A protein surface made largely of loops, with lysines scattered among a few nonpolar side chains, poses a mixed chemical problem. A binder has to cover the greasy groups, accommodate the positive charges beside them, and compensate any backbone groups that it takes away from water. The site in this case lay on a YokE-like PH domain-containing protein from Bacillota, whose sequence below may be just one domain of the protein.

Target sequence: MAASLKERLETEVRTYSENHNLTVQTIDFLYAGPHMRGRHTLILAFTEAGIFTFVFKLSDAEMHFLDAKTIQQIALVKKKLVYRLHIRAITEEGELEEGKYLVSKCVFGRKWHKETLQKLIDKNIQLLSTEK

The starting design was a minibinder of 83 residues in four helices: SQEEADELAIPLLQFLSSPKFNFPRARADIRAAARAVMEDDADEFRRLIARIVRKYYRPIMAALNRYSGEEYEELKALARRLQ

Modelled complex:
Amino acid sequence: MAASLKERLETEVRTYSENHNLTVQTIDFLYAGPHMRGRHTLILAFTEAGIFTFVFKLSDAEMHFLDAKTIQQIALVKKKLVYRLHIRAITEEGELEEGKYLVSKCVFGRKWHKETLQKLIDKNIQLLSTEK
Amino acid sequence: SQEEADELAIPLLQFLSSPKFNFPRARADIRAAARAVMEDDADEFRRLIARIVRKYYRPIMAALNRYSGEEYEELKALARRLQ
């Protein structure tokens, strides 16, 4: 039986976390844009240690990690059709990294997406209060 | 409500954009609806998704009928309403 997409991504997160001595108890996955416009699928994984970004291009997948200590702002703004998610971080080198994502209210066939989105909505004030 | 209809119409677009709906003739129309979502143009999205459903109703319903579950029944109900 083949592992689900979510199970495969969980394995990638946990393997990375073990190799880098990160403490990860929960992993909440969220689809992020621009998955409706093009051939790319972006998936975010929210963890206690930081945010993983999975970028799916044609035949390749890339994983990027954003350490929680570098994150300056996570903002979620409701729009007419979608949410906008804005993540700002400053690297150890002092460079600004920004992710601006369109996030659907639900993803067909992926109940975990709406669950994660609801968690972010419920924590919106708390997430904004971590701004520096 | 209008917000509830928009919420179900986006999953319908997602289904139509997936491999579960392989109908090349509709791809340009589907991409235009996706662009309207990306630009947060709700009026244009509603217009385009309704046009897609009316124009390609038979292949859409045929594709949806291959699957079972409440989520598919909700998409079929929406498609019937938009027809």
């Amino acid at each position: 039986m083949a592992a689900s997409l979510k199970e495969r991504l969980e394995t990638e997160v946990r393997t990375y976390s073990e190799n880098h001595n990160l403490t990860v108890q929960t992993i909440d996955f969220l689809y992020a844009g621009p998955h409706m416009r093009g051939r790319h699928t972006l998936i975010l994984a929210f963890t206690e240690a930081g945010i993983f970004t999975f970028v799916f291009k044609l035949s390749d997948a890339e994983m990027h990690f954003l350490d929680a200590k570098t994150i300056q702002q996570i903002a979620l703004v409701k729009k007419k059709l979608v949410y906008r998610l804005h993540i700002r971080a400053i690297t150890e080198e002092g460079e600004l990294e920004e992710g601006k994502y369109l996030v659907s209210k639900c993803v067909f066939g992926r109940k975990w997406h709406k669950e994660t989105l609801q968690k972010l909505i419920d924590k919106n004030i708390q997430l904004l209060s971590t701004e520096k | 409500s209008q917000e509830e209809a928009d919420e179900l119409a986006i999953p319908l677009l997602q289904f139509l954009s997936s491999p579960k709906f392989n109908f090349p003739r509709a791809r340009a129309d589907i991409r235009a609806a996706a662009r309207a979502v990306m630009e947060d143009d709700a009026d244009e999205f509603r217009r385009l998704i309704a046009r897609i459903v009316r124009k390609y109703y038979r292949p859409i319903m045929a594709a949806l009928n291959r699957y079972s579950g409440e989520e598919y029944e909700e998409l079929k109900a929406l498609a019937r309403r938009l027809q």

All structures and effects on binding here were predicted by a model, so they are presumably fair guesses but not measurements.

In the starting complex, binder residues I10, V37, A42 and F45 surrounded target L81, while binder D40 hydrogen-bonded to the backbone of the same target loop. On another loop, target F108 lay against binder P11, F15, E71, Y72 and L75. Each mutant was made from the best design so far, and every substitution was in the binder.

## Mutant 1: P11→V and A42→K

The first mutant combined P11→V in helix 1 with A42→K in helix 3, and it was predicted to bind worse than the starting design. Binder P11 had touched both C106 and F108 of the target, whereas valine reached only F108. The new lysine lay against target K80 and L81, as the alanine had, and elsewhere binder M38 lost contact with target P34.

Reduced nonpolar contact could explain the loss, as could a positive charge placed beside a target lysine. Because the substitutions came together, their effects could not be separated. Neither was kept.

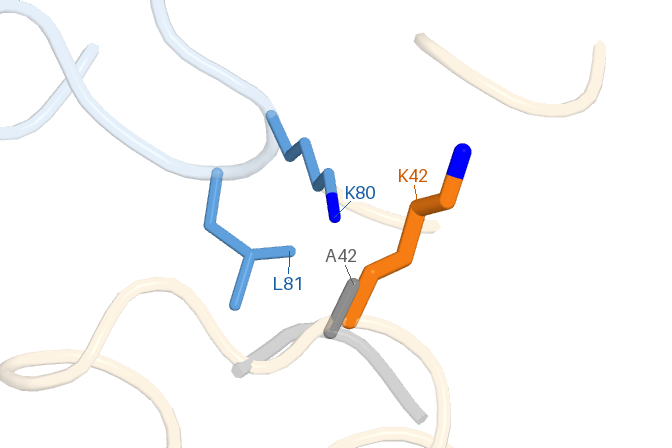
A42→K beside target K80 and L81, with the old side chain in gray, the new one in orange and target residues in blue. In every panel, a dashed line is a polar contact in that particular model; some don't hold up in repeat predictions, and the text doesn't count them.

## Mutant 2: P11→L

P11→L, made alone, was predicted to improve binding. Leucine preserved the contacts with target C106 and F108 and added V107 between them. Nearby in helix 1, binder E7 came to rest against target C106, and binder E3 formed salt bridges with target K78 and K105.

Replacing proline can make a helix more regular, but valine had also removed the proline and had covered less of this loop. The longer reach of leucine therefore seemed a likely part of the benefit. This mutant became the best design so far.

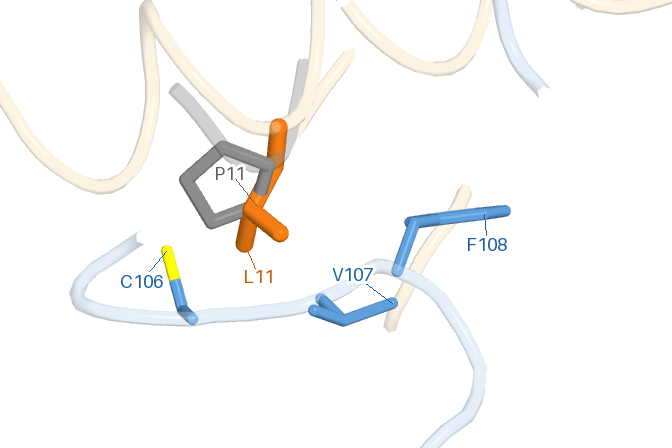
P11→L with target C106, V107 and F108.

## Mutant 3: A28→P

A28→P in helix 2 left predicted binding about the same. Neither alanine nor proline had a lasting contact with the target. Proline often disturbs a helix, but any disturbance here apparently did not reach the interface, and the substitution was not carried forward.

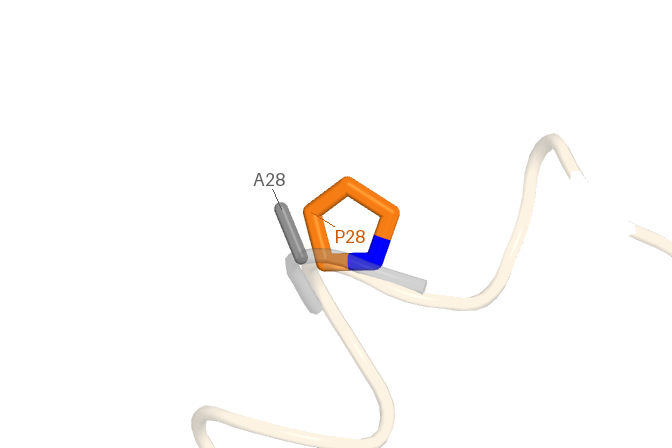
A28→P, with no target residue near enough to be drawn.

## Mutant 4: F45→Y and E71→A

Pairing F45→Y in helix 3 with E71→A in helix 4 gave a predicted loss. Both positions kept their partners, with tyrosine against target L81 and alanine against target F108, so the contacts offered no clear explanation.

A hydroxyl group can be costly in nonpolar surroundings, and trimming glutamate to alanine removed a negative charge facing a lysine-rich site. Either might have mattered. The best design so far still carried only P11→L.

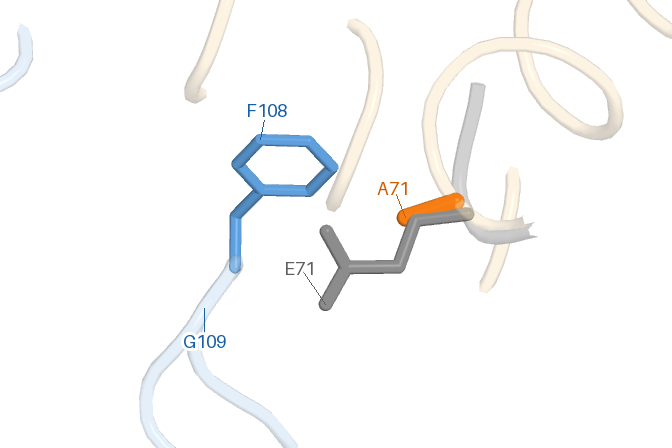
E71→A with target F108 and G109.

## Mutant 5: D40→E and F45→M

With D40→E in the loop between helices 2 and 3 and F45→M in helix 3, the mutant was expected to be a weaker binder. Like the aspartate, glutamate touched target K79 and K80 and hydrogen-bonded to the backbone of K80 and L81. It also rested against target L81, which methionine contacted as phenylalanine had.

No partner was lost, so the cause was uncertain. Both new side chains were more flexible than the old ones and may have cost more to hold in place. The pair was set aside.

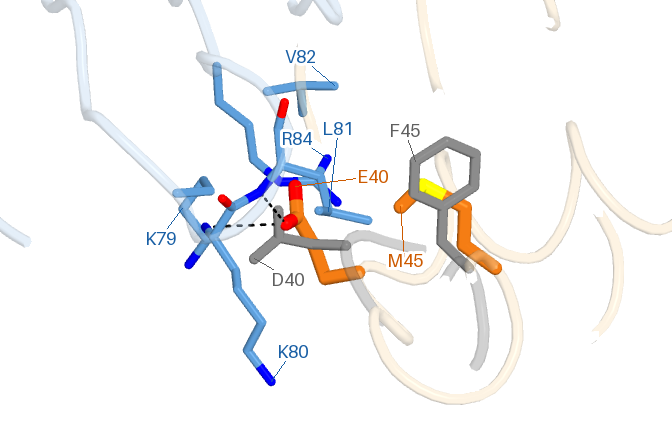
D40→E and F45→M with target K79, K80, L81, V82 and R84.

## Mutant 6: V37→L and L75→I

The predicted effect of V37→L in helix 2 together with L75→I in helix 4 was positive. Binder V37 had touched target L81, and the longer leucine reached V82 as well. Isoleucine at position 75 maintained the contact with target F108.

Other parts of the interface shifted too. Binder I10 met target C106, binder E70 formed a salt bridge with target K111, and binder E71 hydrogen-bonded to the backbone of target G109, although the bridge from binder E3 to target K105 disappeared. Modest changes in nonpolar shape may have seated the binder more snugly on both loops, but neither substitution could be credited alone. Both joined P11→L in the best design so far.

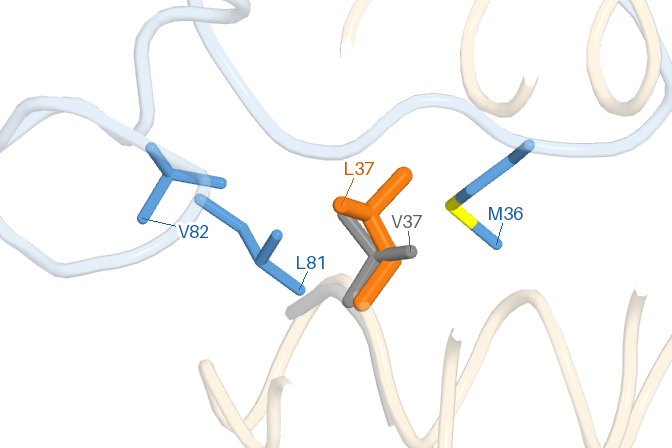
V37→L with target M36, L81 and V82.

## Mutant 7: E73→D

E73→D in helix 4 made no appreciable difference to predicted binding. Although its binder neighbours E71 and Y72 touched target F108, position 73 did not consistently engage the target with either acid. Closeness in sequence can mislead, because each step along a helix turns the side chain by about 100 degrees. E73 was retained.

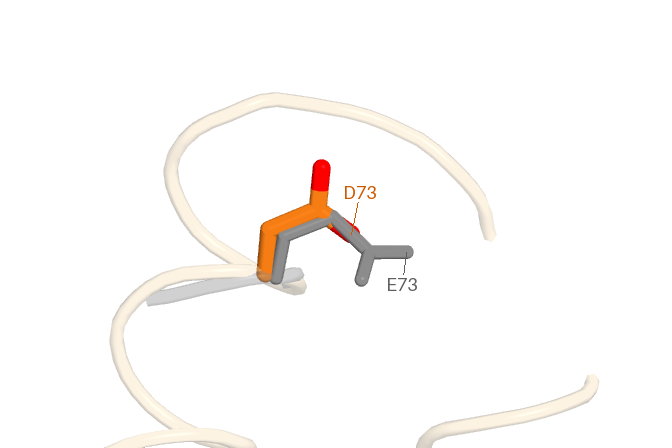
E73→D, with no target residue within drawing distance.

## Mutant 8: E7→Q

E7→Q in helix 1 was predicted to impair binding. Glutamine lay against target K105 and C106 just as glutamate had, but the salt bridge to target K114 became a hydrogen bond. Elsewhere, binder E3 regained its bridge to target K105, while binder E70 lost its bridge to target K111.

Glutamate and glutamine are almost the same size, so this comparison mainly tested charge. It suggested that a neutral hydrogen bond was an incomplete replacement for an acid beside these lysines. E7 stayed.

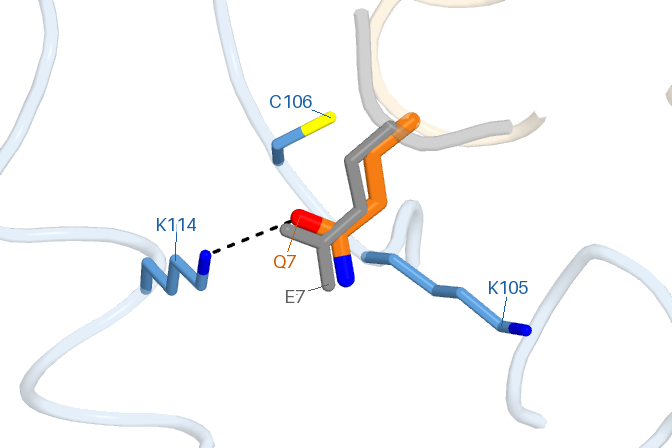
E7→Q with target K105, C106 and K114.

## Mutant 9: D40→E and D41→F

The adjacent loop substitutions D40→E and D41→F produced a large predicted loss. In the best design so far, binder D40 touched target K79, K80 and V82 and hydrogen-bonded to the backbone of K80, L81 and V82. Glutamate kept those hydrogen bonds but now lay against target K79 and L81. Binder D41 had only grazed target L81, and phenylalanine found no stable partner.

The longer acid may have fitted awkwardly, or the loop may have suffered from exchanging a charge for an unused aromatic ring. The modest contact changes did not account for so large an effect, and both substitutions were dropped.

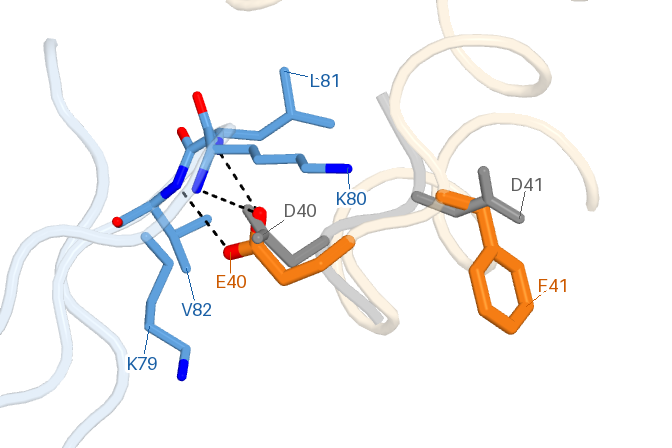
D40→E and D41→F with target K79, K80, L81 and V82.

## Mutant 10: D40→T

The single mutant D40→T was predicted to bind far worse. Threonine kept only the contact with target K79 and made none of the hydrogen bonds to the backbone of target K80, L81 and V82. The salt bridge between binder E70 and target K111 also vanished.

A carboxylate can accept hydrogen bonds from several consecutive backbone NH groups at once. Threonine, neutral and branched close to its own backbone, probably could not fill that role. D40 remained in place.

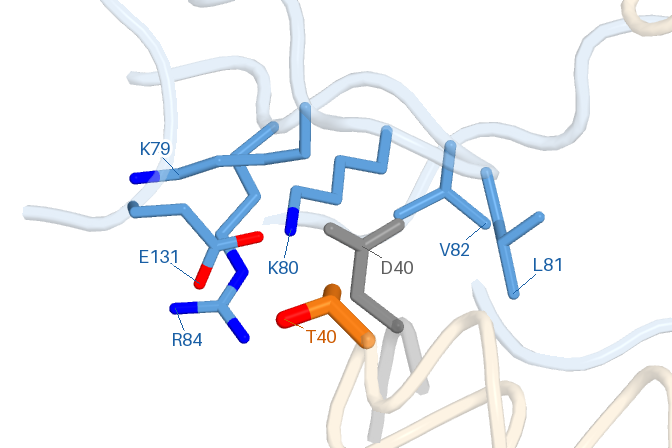
D40→T with target residues including K79, K80, L81 and V82.

## Mutant 11: E71→R

Reversing a charge in helix 4 with E71→R had a negative predicted effect. Arginine still touched target F108, but it lost the hydrogen bond to the backbone of target G109 and brought its positive charge close to target K114. Binder F15 gained a contact with target F108, while binder E70 parted from target K111.

The added nonpolar contact apparently could not offset the repulsion and the missing polar interactions, and the substitution was not kept.

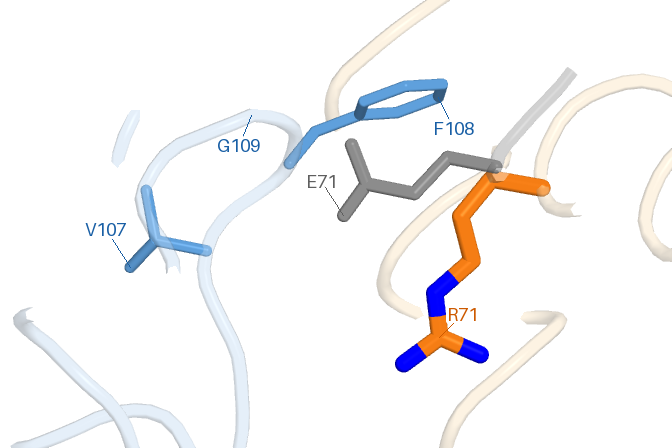
E71→R with target V107, F108 and G109.

## Mutant 12: D6→L and Q14→F

The mutant carrying D6→L and Q14→F, both in helix 1, was expected to be a much weaker binder. Beforehand, binder D6 had touched target L81, while binder Q14 had rested against target H35 and hydrogen-bonded to the backbone of target C106 and F108. The mutant could not be placed reliably on the target, so its new contacts were unknown.

A phenylalanine side chain cannot make the hydrogen bonds of glutamine, which offered one plausible cause, but D6→L could also have contributed. Neither was carried forward.

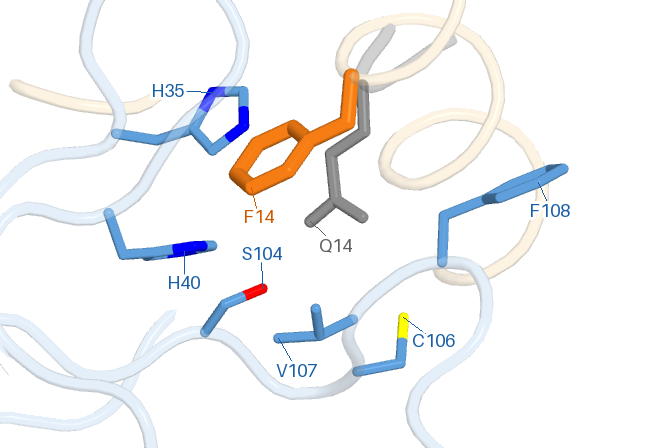
Q14→F, with the mutant laid onto the earlier design's pose, near target residues including H35, C106, V107 and F108.

## Mutant 13: A50→L

A50→L in helix 3 was predicted to be roughly neutral. Neither side chain made a persistent contact with the target, so the extra nonpolar surface presumably had nothing there to cover. The best design so far was unchanged.

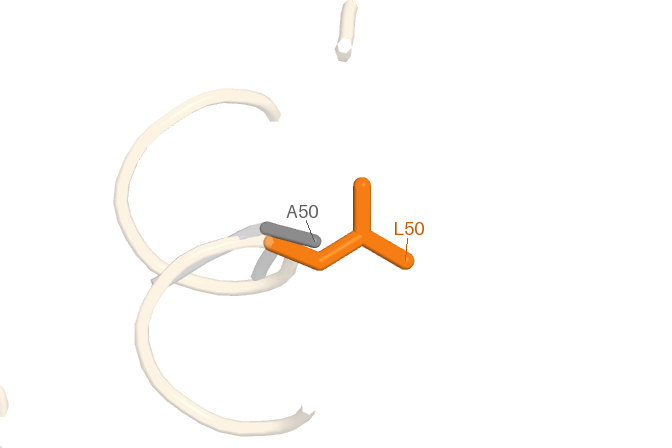
A50→L, with no target residue close enough to appear.

## Mutant 14: D40→E

Made on its own, D40→E was predicted to impair binding severely. Of the aspartate's hydrogen bonds to the target backbone, only that to L81 survived, and the side chain still touched target K79 but no longer K80 or V82. Binder Q14 gained a hydrogen bond to target S104.

The charge was unchanged, which pointed to the extra methylene group. Glutamate had preserved the backbone hydrogen bonds in mutants 5 and 9, yet those were predicted losses too. A reading consistent with all three was that the longer side chain could reach this loop only at a cost in fit or flexibility. Aspartate was retained.

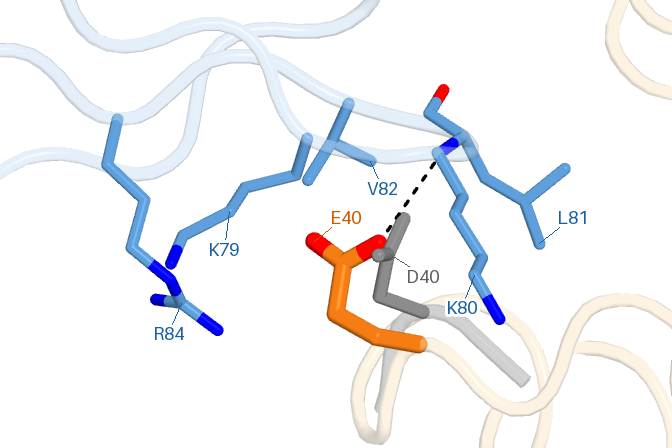
D40→E with target K79, K80, L81, V82 and R84.

## Mutant 15: M61→F and R81→A

Combining M61→F in helix 3 with R81→A in helix 4 left predicted binding essentially level. Neither binder position had a regular partner on the target before or after, which probably explained why sizeable changes in shape and charge mattered so little. They were not adopted.

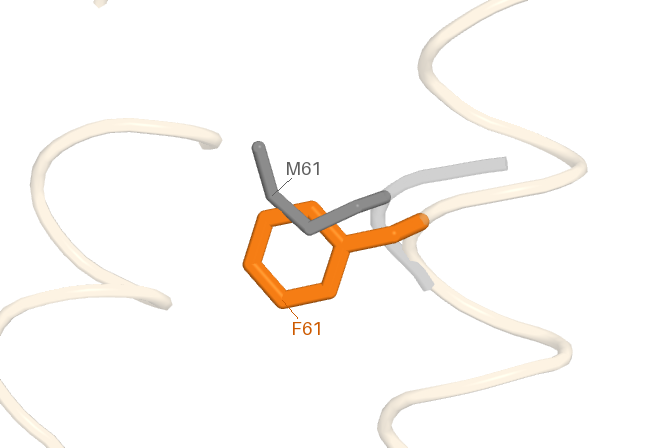
M61→F, with no target residue near enough to be shown.

## Mutant 16: S17→Q

The S17→Q mutant was predicted to bind about as well as the best design so far. This serine in helix 1 had only brushed target H35 and R37, and glutamine settled on no partner despite its greater length. Little seemed to depend on this edge of the interface, and S17 was kept.

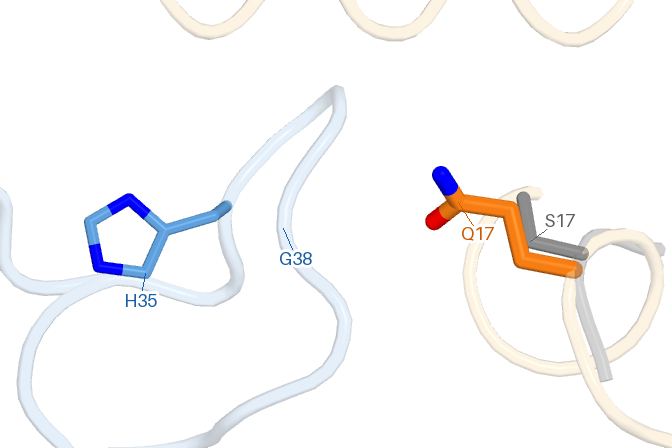
S17→Q with target H35 and G38.

## What the predictions favored

The best design overall was mutant 6, which carried P11→L, V37→L and L75→I. It was predicted to bind far better than the starting design, and its interface was modelled with confidence.

Final sequence: SQEEADELAILLLQFLSSPKFNFPRARADIRAAARALMEDDADEFRRLIARIVRKYYRPIMAALNRYSGEEYEEIKALARRLQ

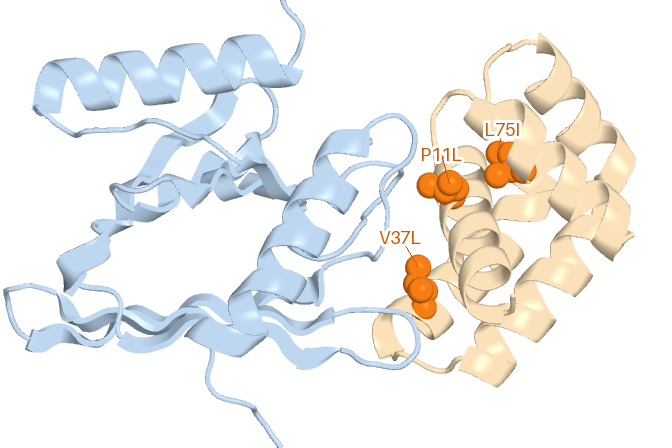
The whole final complex, with the target in pale blue, the binder in pale orange and the side chains that differ from the start as orange spheres.

The predictions favored nonpolar cover over two target loops. Binder L11 spanned target C106, V107 and F108, with binder Y72 and I75 also against F108. On the other loop, binder L37 covered target L81 and V82, supported by binder A42 and F45, while binder M38 touched target P34 and L102. Leucine at position 11 was favored on its own, whereas L37 and I75 were tested only as a pair.

The favored polar side chains matched the target's backbone and charge. The clearest preference was for aspartate at binder position 40, bonded to the backbone of target K80 through V82. Glutamate was preferred at binder position 7, paired with target K114, and at position 71, bonded to the backbone of target G109. Binder Q14 also engaged the backbone and appeared worth preserving, though it was never changed alone.

Substitutions at binder positions 17, 28, 50, 61, 73 and 81, with little or no target contact, offered no predicted gain. The changes to avoid, on these predictions, were lengthening or neutralizing binder D40, removing the charge of binder E7, reversing that of binder E71, and, less certainly, trading polar interface residues for bulky nonpolar ones.